# A nanobody against Darcynin 2

## The sequences and the site

The target was Darcynin 2 from a Rhodospirillaceae bacterium: MTDEPVTVAVVELKVEPTYLQLSREERAAHWLALQEIIAAHPKVGVVWHDADALSGECSDFVICHFQTLFDYHCMWEEIKDGPLFMTPYFNITRVLLGMENAFVAYDEKIGIEVGQPA

The starting binder was a nanobody: QVQLVESGGGSVQAGGSLRLSCAASGQTSSIYAAGWFRQAPGKEREGVAALNIGYGITYYADSVKGRFTVSLDNAKNTVYLQMNSLKPEDTALYYCAALSRNYITSFIRSLWDYWGQGTQVTVSA

A model of the two together, with the target as the first chain:
Amino acid sequence: MTDEPVTVAVVELKVEPTYLQLSREERAAHWLALQEIIAAHPKVGVVWHDADALSGECSDFVICHFQTLFDYHCMWEEIKDGPLFMTPYFNITRVLLGMENAFVAYDEKIGIEVGQPA
Amino acid sequence: QVQLVESGGGSVQAGGSLRLSCAASGQTSSIYAAGWFRQAPGKEREGVAALNIGYGITYYADSVKGRFTVSLDNAKNTVYLQMNSLKPEDTALYYCAALSRNYITSFIRSLWDYWGQGTQVTVSA
Repeated sequence: MTDEPVTVAVVELKVEPTYLQLSREERAAHWLALQEIIAAHPKVGVVWHDADALSGECSDFVICHFQTLFDYHCMWEEIKDGPLFMTPYFNITRVLLGMENAFVAYDEKIGIEVGQPA
Repeated sequence: QVQLVESGGGSVQAGGSLRLSCAASGQTSSIYAAGWFRQAPGKEREGVAALNIGYGITYYADSVKGRFTVSLDNAKNTVYLQMNSLKPEDTALYYCAALSRNYITSFIRSLWDYWGQGTQVTVSA
């Protein structure tokens, strides 16, 4: 039955030079702490992408899938309360939001026969 | 492709324990995560417990934390769900599922690629 529509956030990040000056052991500890926070919010699907070698605009981007804004918000509030963002070692520079299959869902709501976009 | 087969379901009284197994076969090297969802009559299928293999992370629904444990036997390509302190509310059809993309975590069921047939767990008062 009801899957709430899935919203996708593309969260662009910029790493601070002070993070890059940390030892590999220190950075690994931060990554593990972040993973624990993400694991506490499993209603948000998270994929983390390293973009530093590929993009001049961001060092990382995170793709988040969620069915309510509140689930997404709670995860990010906990992440931002941690040292990665409070120091800061990372800053959010842009967020793009979109709804998966929104065109199809709208057509179904208004009673139009639905085709998938090419 | 990946096939998943659950076993270990059954009936138990409240406070009891059960251990579910999910054996994976096929192209299992492409799987990044495995886990368990459940569906009670009249309710939506919900995430219960899962493990991301690469990151070594386990995660749980709030309703089962401290009572259920997910684990993996990599040599047998089998994921387990140990269910302790069972409650009538845990009564459901339990599905094994697998992810072929490297999400750190996700209980969004539409993102999971492979599913078992389900095994029934019934917990009586």

Residues are numbered sequentially along each chain, without an antibody numbering scheme. All structures and outcomes here were computed, and no affinity was measured.

The site on the target comprised a helix (Trp31, Gln35, Ile38, Ala39), the following loop (Pro42 to Val44), and strands carrying Gly45 to Trp48, His65 and Phe66. Target Asp3, Val6 and Gln67 lay in nearby loops.

The binder's CDR2 met the helix and loop through Tyr55, Ile57 and Tyr59. Its CDR3 spanned the site from Tyr103 to Leu111, forming backbone hydrogen bonds with target Pro42 and Val46 and a salt bridge from Arg109 to target Asp3. Each trial altered the incumbent, the best design up to that point, and was compared with it.

## The centre of CDR3 and the target helix

Trial 1, Thr105Leu + Phe107Ile, was predicted to bind more weakly than the starting design. Binder Thr105 had rested against target Ile38 and Ala39 while hydrogen bonding to the backbone at Val44 and Val46. Leucine, larger and without a hydroxyl, kept only the Ala39 contact. Binder Ile107 preserved the interactions with target Pro42 and also reached Lys43, so the lost bonds at 105 were the likelier cause.

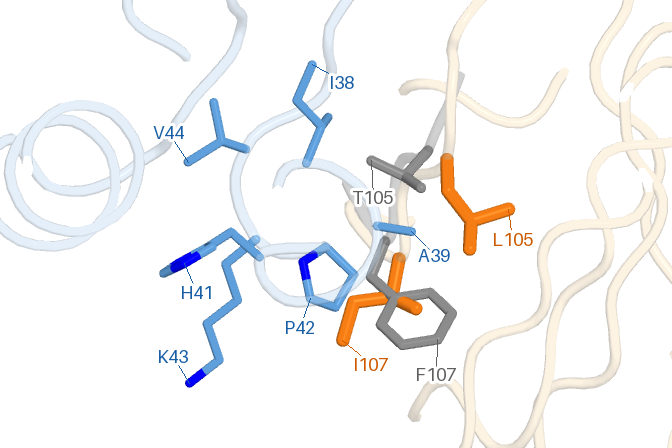
Thr105Leu + Phe107Ile near target Ile38, Ala39 and Pro42, with old side chains gray, new ones orange and target residues blue. These views use one predicted model apiece and draw its polar contacts as dashes; the description keeps to bonds found in a majority of the models.

In trial 2, Tyr59Ser + Thr105Asp scored far below the incumbent. No reliable binding arrangement emerged. Serine removed the ring that had covered target Ala39 and Pro42, and aspartate put a charge where threonine had met nonpolar side chains and backbone. Burying a charge without a partner is costly, though either change could have been responsible.

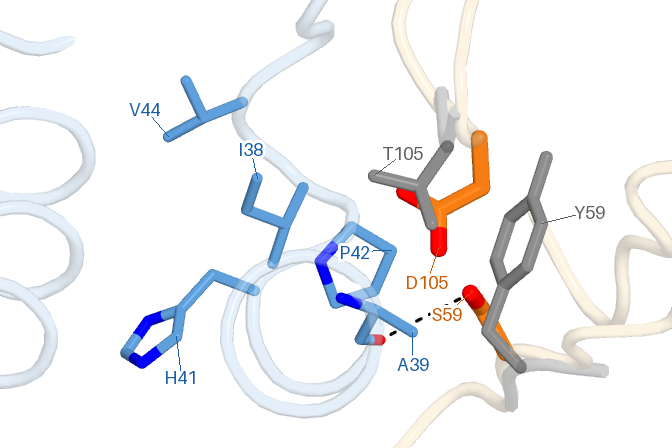
Thr105Asp + Tyr59Ser beside target Ile38, Ala39 and Pro42.

Trial 3 made Ile57Val + Thr105Ser, and predicted affinity was higher. Binder Val57 lay against target Gln35 as isoleucine had. Ser105 gave up threonine's contacts and hydrogen bonded instead to the backbone of target Ile38. Dropping a methyl group may have let the hydroxyl settle better against the helix, although neither change was tested alone. Both were carried forward.

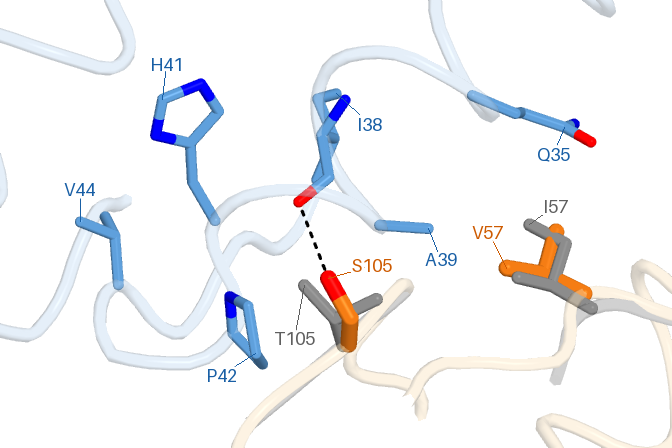
Thr105Ser + Ile57Val with target Gln35, Ile38 and Ala39.

Ile104Arg + Phe107Leu + Arg109Gly, in trial 4, had a strongly negative predicted effect. The complex could not be modelled with confidence. Binder Ile104 had packed against target Trp31 and Ile38, a hydrophobic surface that would be expected to suit arginine poorly. The variant also lost the ring on target Pro42 and the side chain at 109, which by then rested on target Met1.

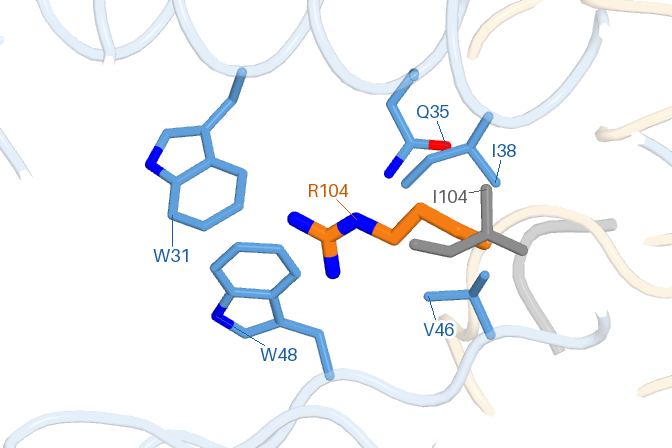
Ile104Arg among target Trp31, Gln35, Ile38, Val46 and Trp48.

With Tyr59Trp + Ser105Gly, trial 5 scored below the incumbent. Tryptophan still covered target Ala39 and Pro42, but glycine only grazed the stretch from target Ile38 to Gly45 and made no hydrogen bond to Ile38. That missing bond, perhaps with glycine's added flexibility, offered the simplest explanation.

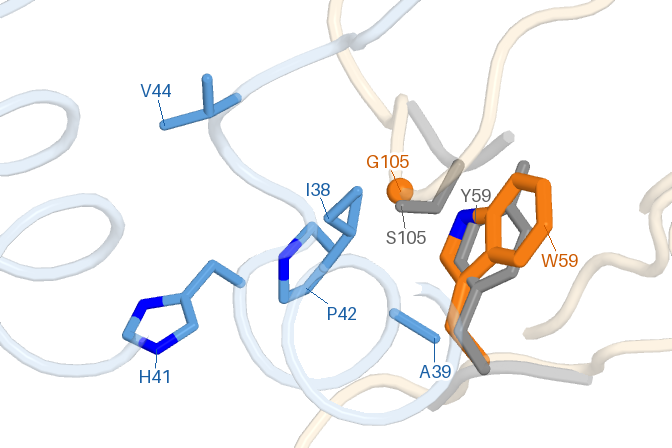
Ser105Gly + Tyr59Trp beside target Ile38, Ala39 and Pro42.

## The target strands and adjoining loop

Trial 6, Tyr55Gln + Tyr103Val, was predicted to bind much more weakly. Binder Tyr103 had stretched across target Gly45, Val46, Val47 and His65, whereas valine reached only Val47. Binder Gln55 kept target Gln35 but lost Trp31, and Val57 slipped off Gln35. Glycine leaves a strand's backbone exposed, and a flat ring probably covered that patch better than a short, branched side chain could.

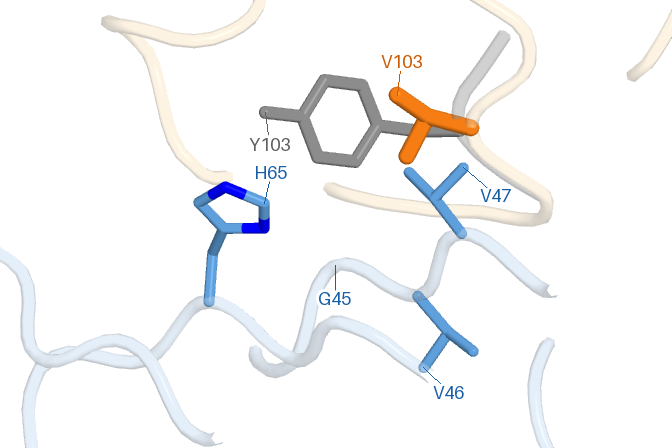
Tyr103Val over target Gly45, Val46, Val47 and His65.

For Ser100Lys + Ser106Thr in trial 7, the predicted effect was positive. Neither residue at binder position 100 made a lasting contact with the target, and Thr106 merely brushed target Pro42 and Gly45, as serine had. The contacts did not explain the gain, though an effect on the shape of CDR3 was possible. This variant became the incumbent.

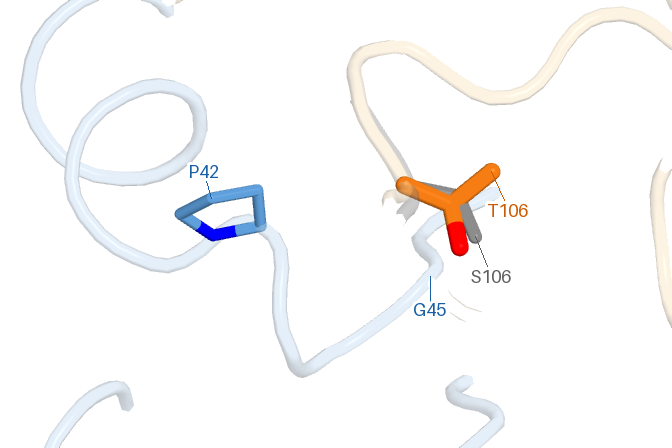
Ser106Thr next to target Pro42 and Gly45.

Trial 8 introduced Ser105Asp + Ile108Leu, and predicted affinity was far lower. The binder's placement became uncertain. Aspartate could not normally donate serine's hydrogen bond to the backbone of target Ile38, and leucine reshaped a side chain that had fitted against target Lys43, His65 and Phe66. Since Asp105 had also accompanied a large drop in trial 2, it was the stronger suspect.

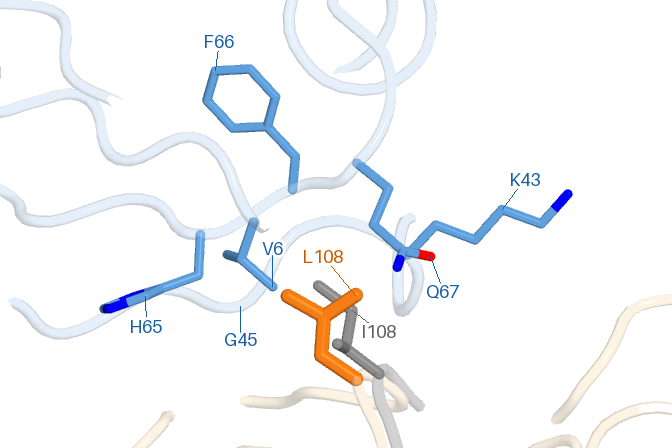
Ile108Leu near target Lys43, His65 and Phe66.

Tyr59Ser + Ile108Ala scored well below the incumbent in trial 9. Alanine made no stable contact where isoleucine had met target Lys43, His65 and Phe66. Binder Ser59 stayed on target Pro42 and gained a hydrogen bond to the Ala39 backbone. Neighbouring binder residues picked up helix contacts, but Ser105 lost its bond to target Ile38. The new contacts apparently could not make up for shrinking two large side chains.

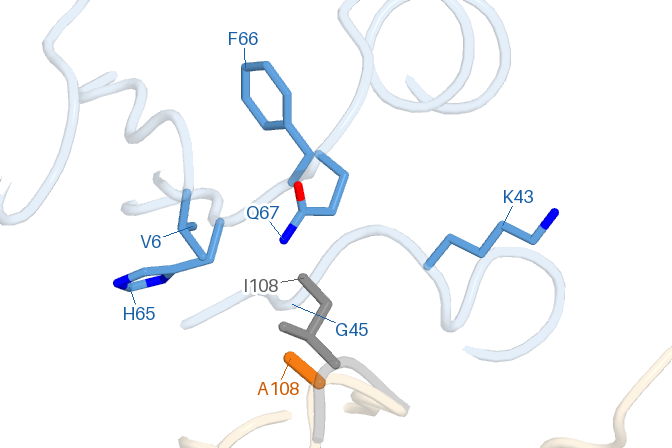
Ile108Ala facing target Lys43, His65 and Phe66.

## CDR2 and the surface from Trp31 to Pro42

In trial 10, Tyr55Asp + Tyr59Trp + Ser105Ala was predicted to bind far more weakly. Binder Tyr55 had lain against target Trp31 and Gln35, but aspartate scarcely reached Gln35. Trp59 retained only target Pro42, while Ala105 touched target Ala39 and lacked the hydroxyl for bonding to Ile38. Binder Val57 also lost target Gln35, and Ile108 lost target Phe66. As in trial 6, removing the ring at 55 coincided with a looser hold on the helix.

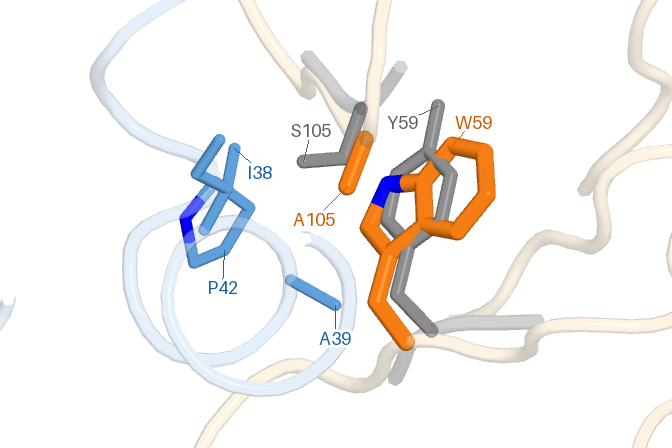
Ser105Ala + Tyr59Trp against target Ile38, Ala39 and Pro42.

The predicted effect of Tyr59His + Phe107Arg, trial 11, was strongly negative. No trustworthy model of the complex resulted. Both original rings had rested on target Pro42, and proline packs well against aromatic faces. A smaller, more polar histidine and a charged arginine probably made a poorer surface for it.

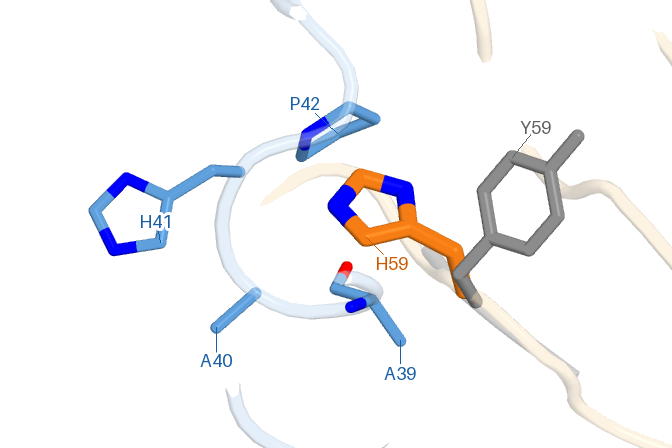
Tyr59His, laid onto the earlier design's pose, near target Ala39 and Pro42.

Trial 12, Ile104Leu + Phe107Tyr, gave a much lower predicted affinity. Binder Leu104 kept the backbone bond to target Val46 and the contact with Ile38, but traded Trp31 for Gln35 and Ala39. Meanwhile binder Tyr55 and Val57 lost target Gln35, and Tyr59 lost target Ala39. Tyr107 reproduced phenylalanine's contacts with target Pro42, which suggested that leucine's different branching had unsettled CDR2. Even conservative changes could evidently disturb their neighbours.

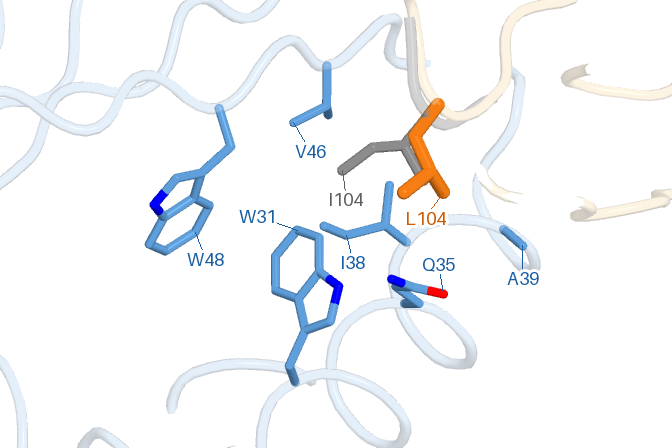
Ile104Leu beside target Trp31, Gln35, Ile38 and Ala39.

Tyr59Glu + Ser110Pro, tested in trial 13, scored far below the incumbent. The prediction gave no dependable pose. Glutamate put a charge in place of the ring on nonpolar target Ala39 and Pro42. Binder Ser110 had only skimmed target Asp3 and Val6, but proline restricts the backbone and could have distorted CDR3.

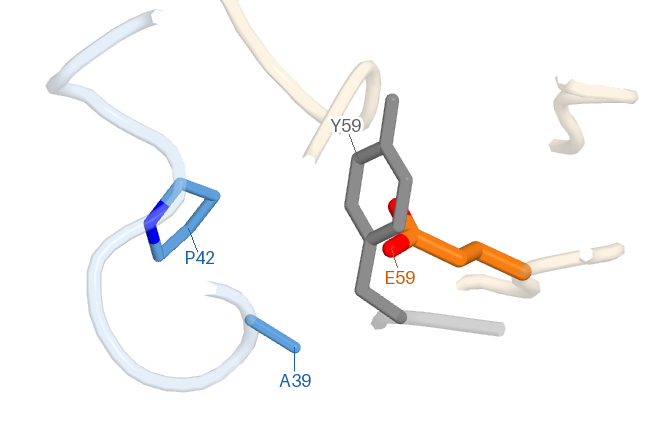
Tyr59Glu near target Ala39 and Pro42.

## CDR3 around Gly45 and His65

Trial 14 combined Tyr103Gly + Thr106Asp and was predicted to bind much more weakly. How it sat on the target remained unresolved. Glycine removed the whole side chain spanning target Gly45 to Val47 and His65, while aspartate brought a charge close to target Pro42 and Gly45. Together with trial 6, this suggested that the ring at 103 was an anchor.

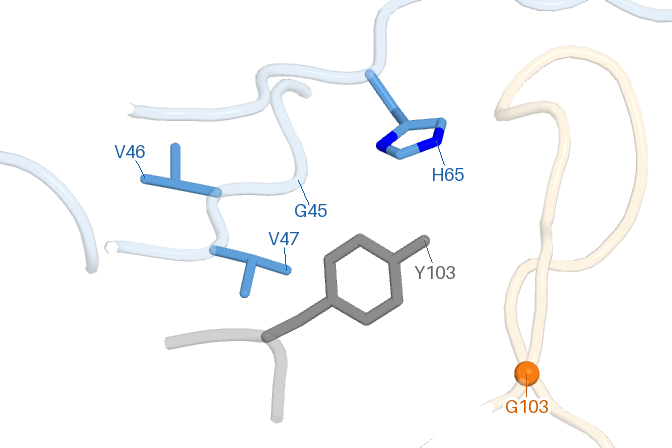
Tyr103Gly, laid onto the earlier design's pose, over target Gly45, Val46, Val47 and His65.

Predicted affinity was also far lower for Phe107Tyr + Ile108Gln in trial 15. The modelled complex was too uncertain to interpret. Glutamine placed a polar amide where isoleucine had packed against target Lys43, His65 and Phe66, a plausible mismatch. Binder Tyr107 had kept its contacts with target Pro42 in trial 12, but both variants carrying it fared poorly, so it could not be cleared.

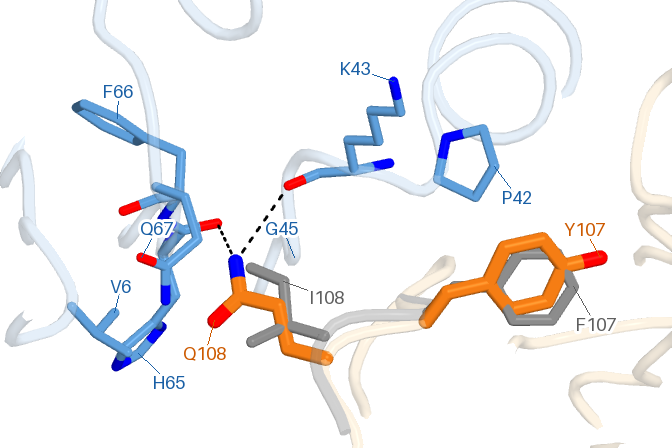
Ile108Gln + Phe107Tyr with target Pro42, Lys43, His65 and Phe66.

In trial 16, Tyr55Ser + Thr106Ile + Ile108Phe had a large negative predicted effect. No convincing pose was found. Serine removed the ring from target Trp31 and Gln35, and isoleucine replaced a hydroxyl-bearing residue near target Pro42 and Gly45. Phenylalanine may have been too bulky beside target His65 and Phe66. Considering all the variants at binder position 108, shape seemed to matter as well as hydrophobicity.

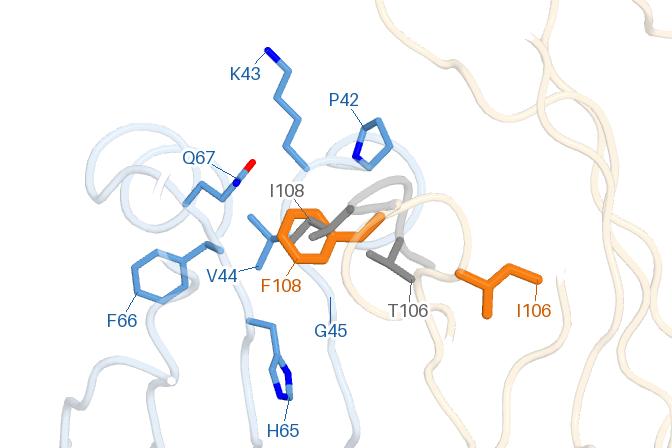
Ile108Phe + Thr106Ile near target Pro42, Gly45, His65 and Phe66.

Ala34Met + Arg101Glu + Leu111Val, in trial 17, was predicted to bind more tightly. Binder position 34, in CDR1, had no regular target contact before or after. Glu101 just reached target Val47, and Val111 only brushed target His65, against which leucine had packed. Elsewhere, binder Ser105 gained a backbone hydrogen bond with target Val46, and Ile108 exchanged target Lys43 for Gln67. The benefit may therefore have come indirectly, through a reseated CDR3. All three changes entered the incumbent.

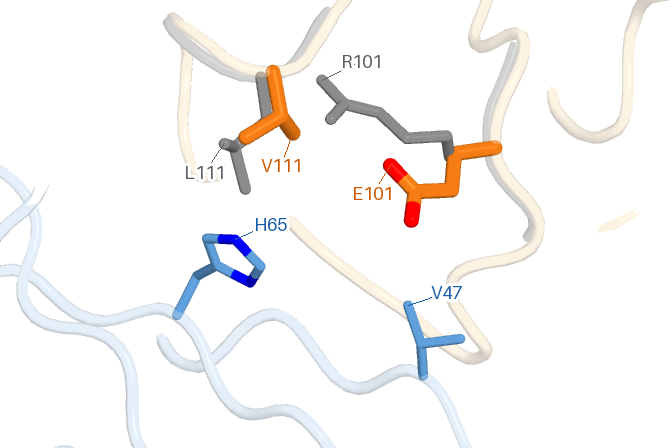
Leu111Val + Arg101Glu beside target Val47 and His65.

Trial 18, Val57Pro + Tyr103Trp + Thr106Ser, scored far below that incumbent. Its position on the target could not be confidently assigned. Binder Tyr103 by then hydrogen bonded to target His65 as well as covering the strand, and tryptophan was bulkier and lacked its hydroxyl. Proline could also have bent CDR2 away from target Gln35, while Ser106 restored the starting residue.

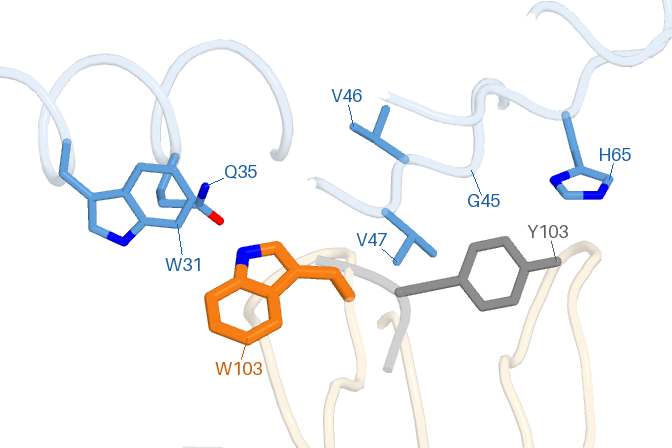
Tyr103Trp with target Gly45, Val46, Val47 and His65.

## The whole interface

The best design came from trial 17 and carried Ala34Met + Ile57Val + Ser100Lys + Arg101Glu + Thr105Ser + Ser106Thr + Leu111Val. It was predicted to bind far more tightly than the starting design, and its interface was modelled with confidence.

Its sequence was: QVQLVESGGGSVQAGGSLRLSCAASGQTSSIYAMGWFRQAPGKEREGVAALNIGYGVTYYADSVKGRFTVSLDNAKNTVYLQMNSLKPEDTALYYCAALKENYISTFIRSVWDYWGQGTQVTVSA

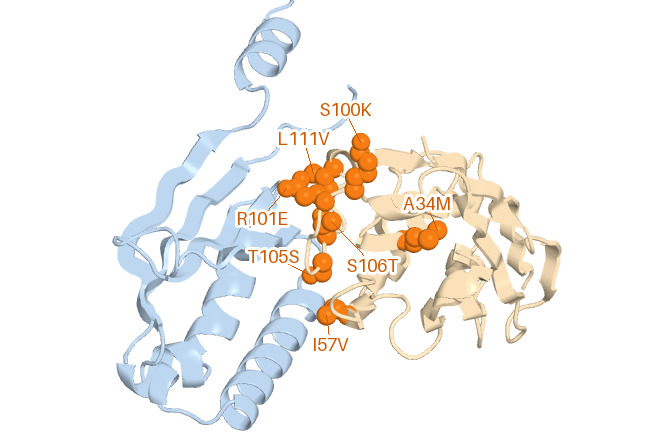
The final complex, with the target pale blue, the binder pale orange and side chains that differ from the start as orange spheres.

## What the target wanted from a binder

Because changes always came in groups, preferences at single positions remained inferences. The predictions favored aromatic rings on the target's exposed surfaces: binder Tyr55 on Trp31 and Gln35, Tyr59 on Ala39 and Pro42, Phe107 on Pro42, and Tyr103 across Gly45 to Val47 with a hydrogen bond to His65. They favored branched hydrophobic residues elsewhere, with binder Ile104 against target Trp31 and Ile38, Ile108 against target His65 to Gln67, and Val57 against target Gln35.

At binder position 105 they favored a small, neutral hydroxyl that could bond to the backbone of target Ile38. Backbone hydrogen bonds tied binder residues 104 and 105 to target Val46, and 107 to target Pro42. Binder Arg109 paired with target Asp3 at the edge.

The changes to avoid, by these predictions, were charges at binder positions 55, 59, 104, 105 and 107, loss of the rings, and resizing or rebranching Ile104 or Ile108. The predicted gains came with modest trimming at the interface and with changes at its margins, leaving those anchors in place.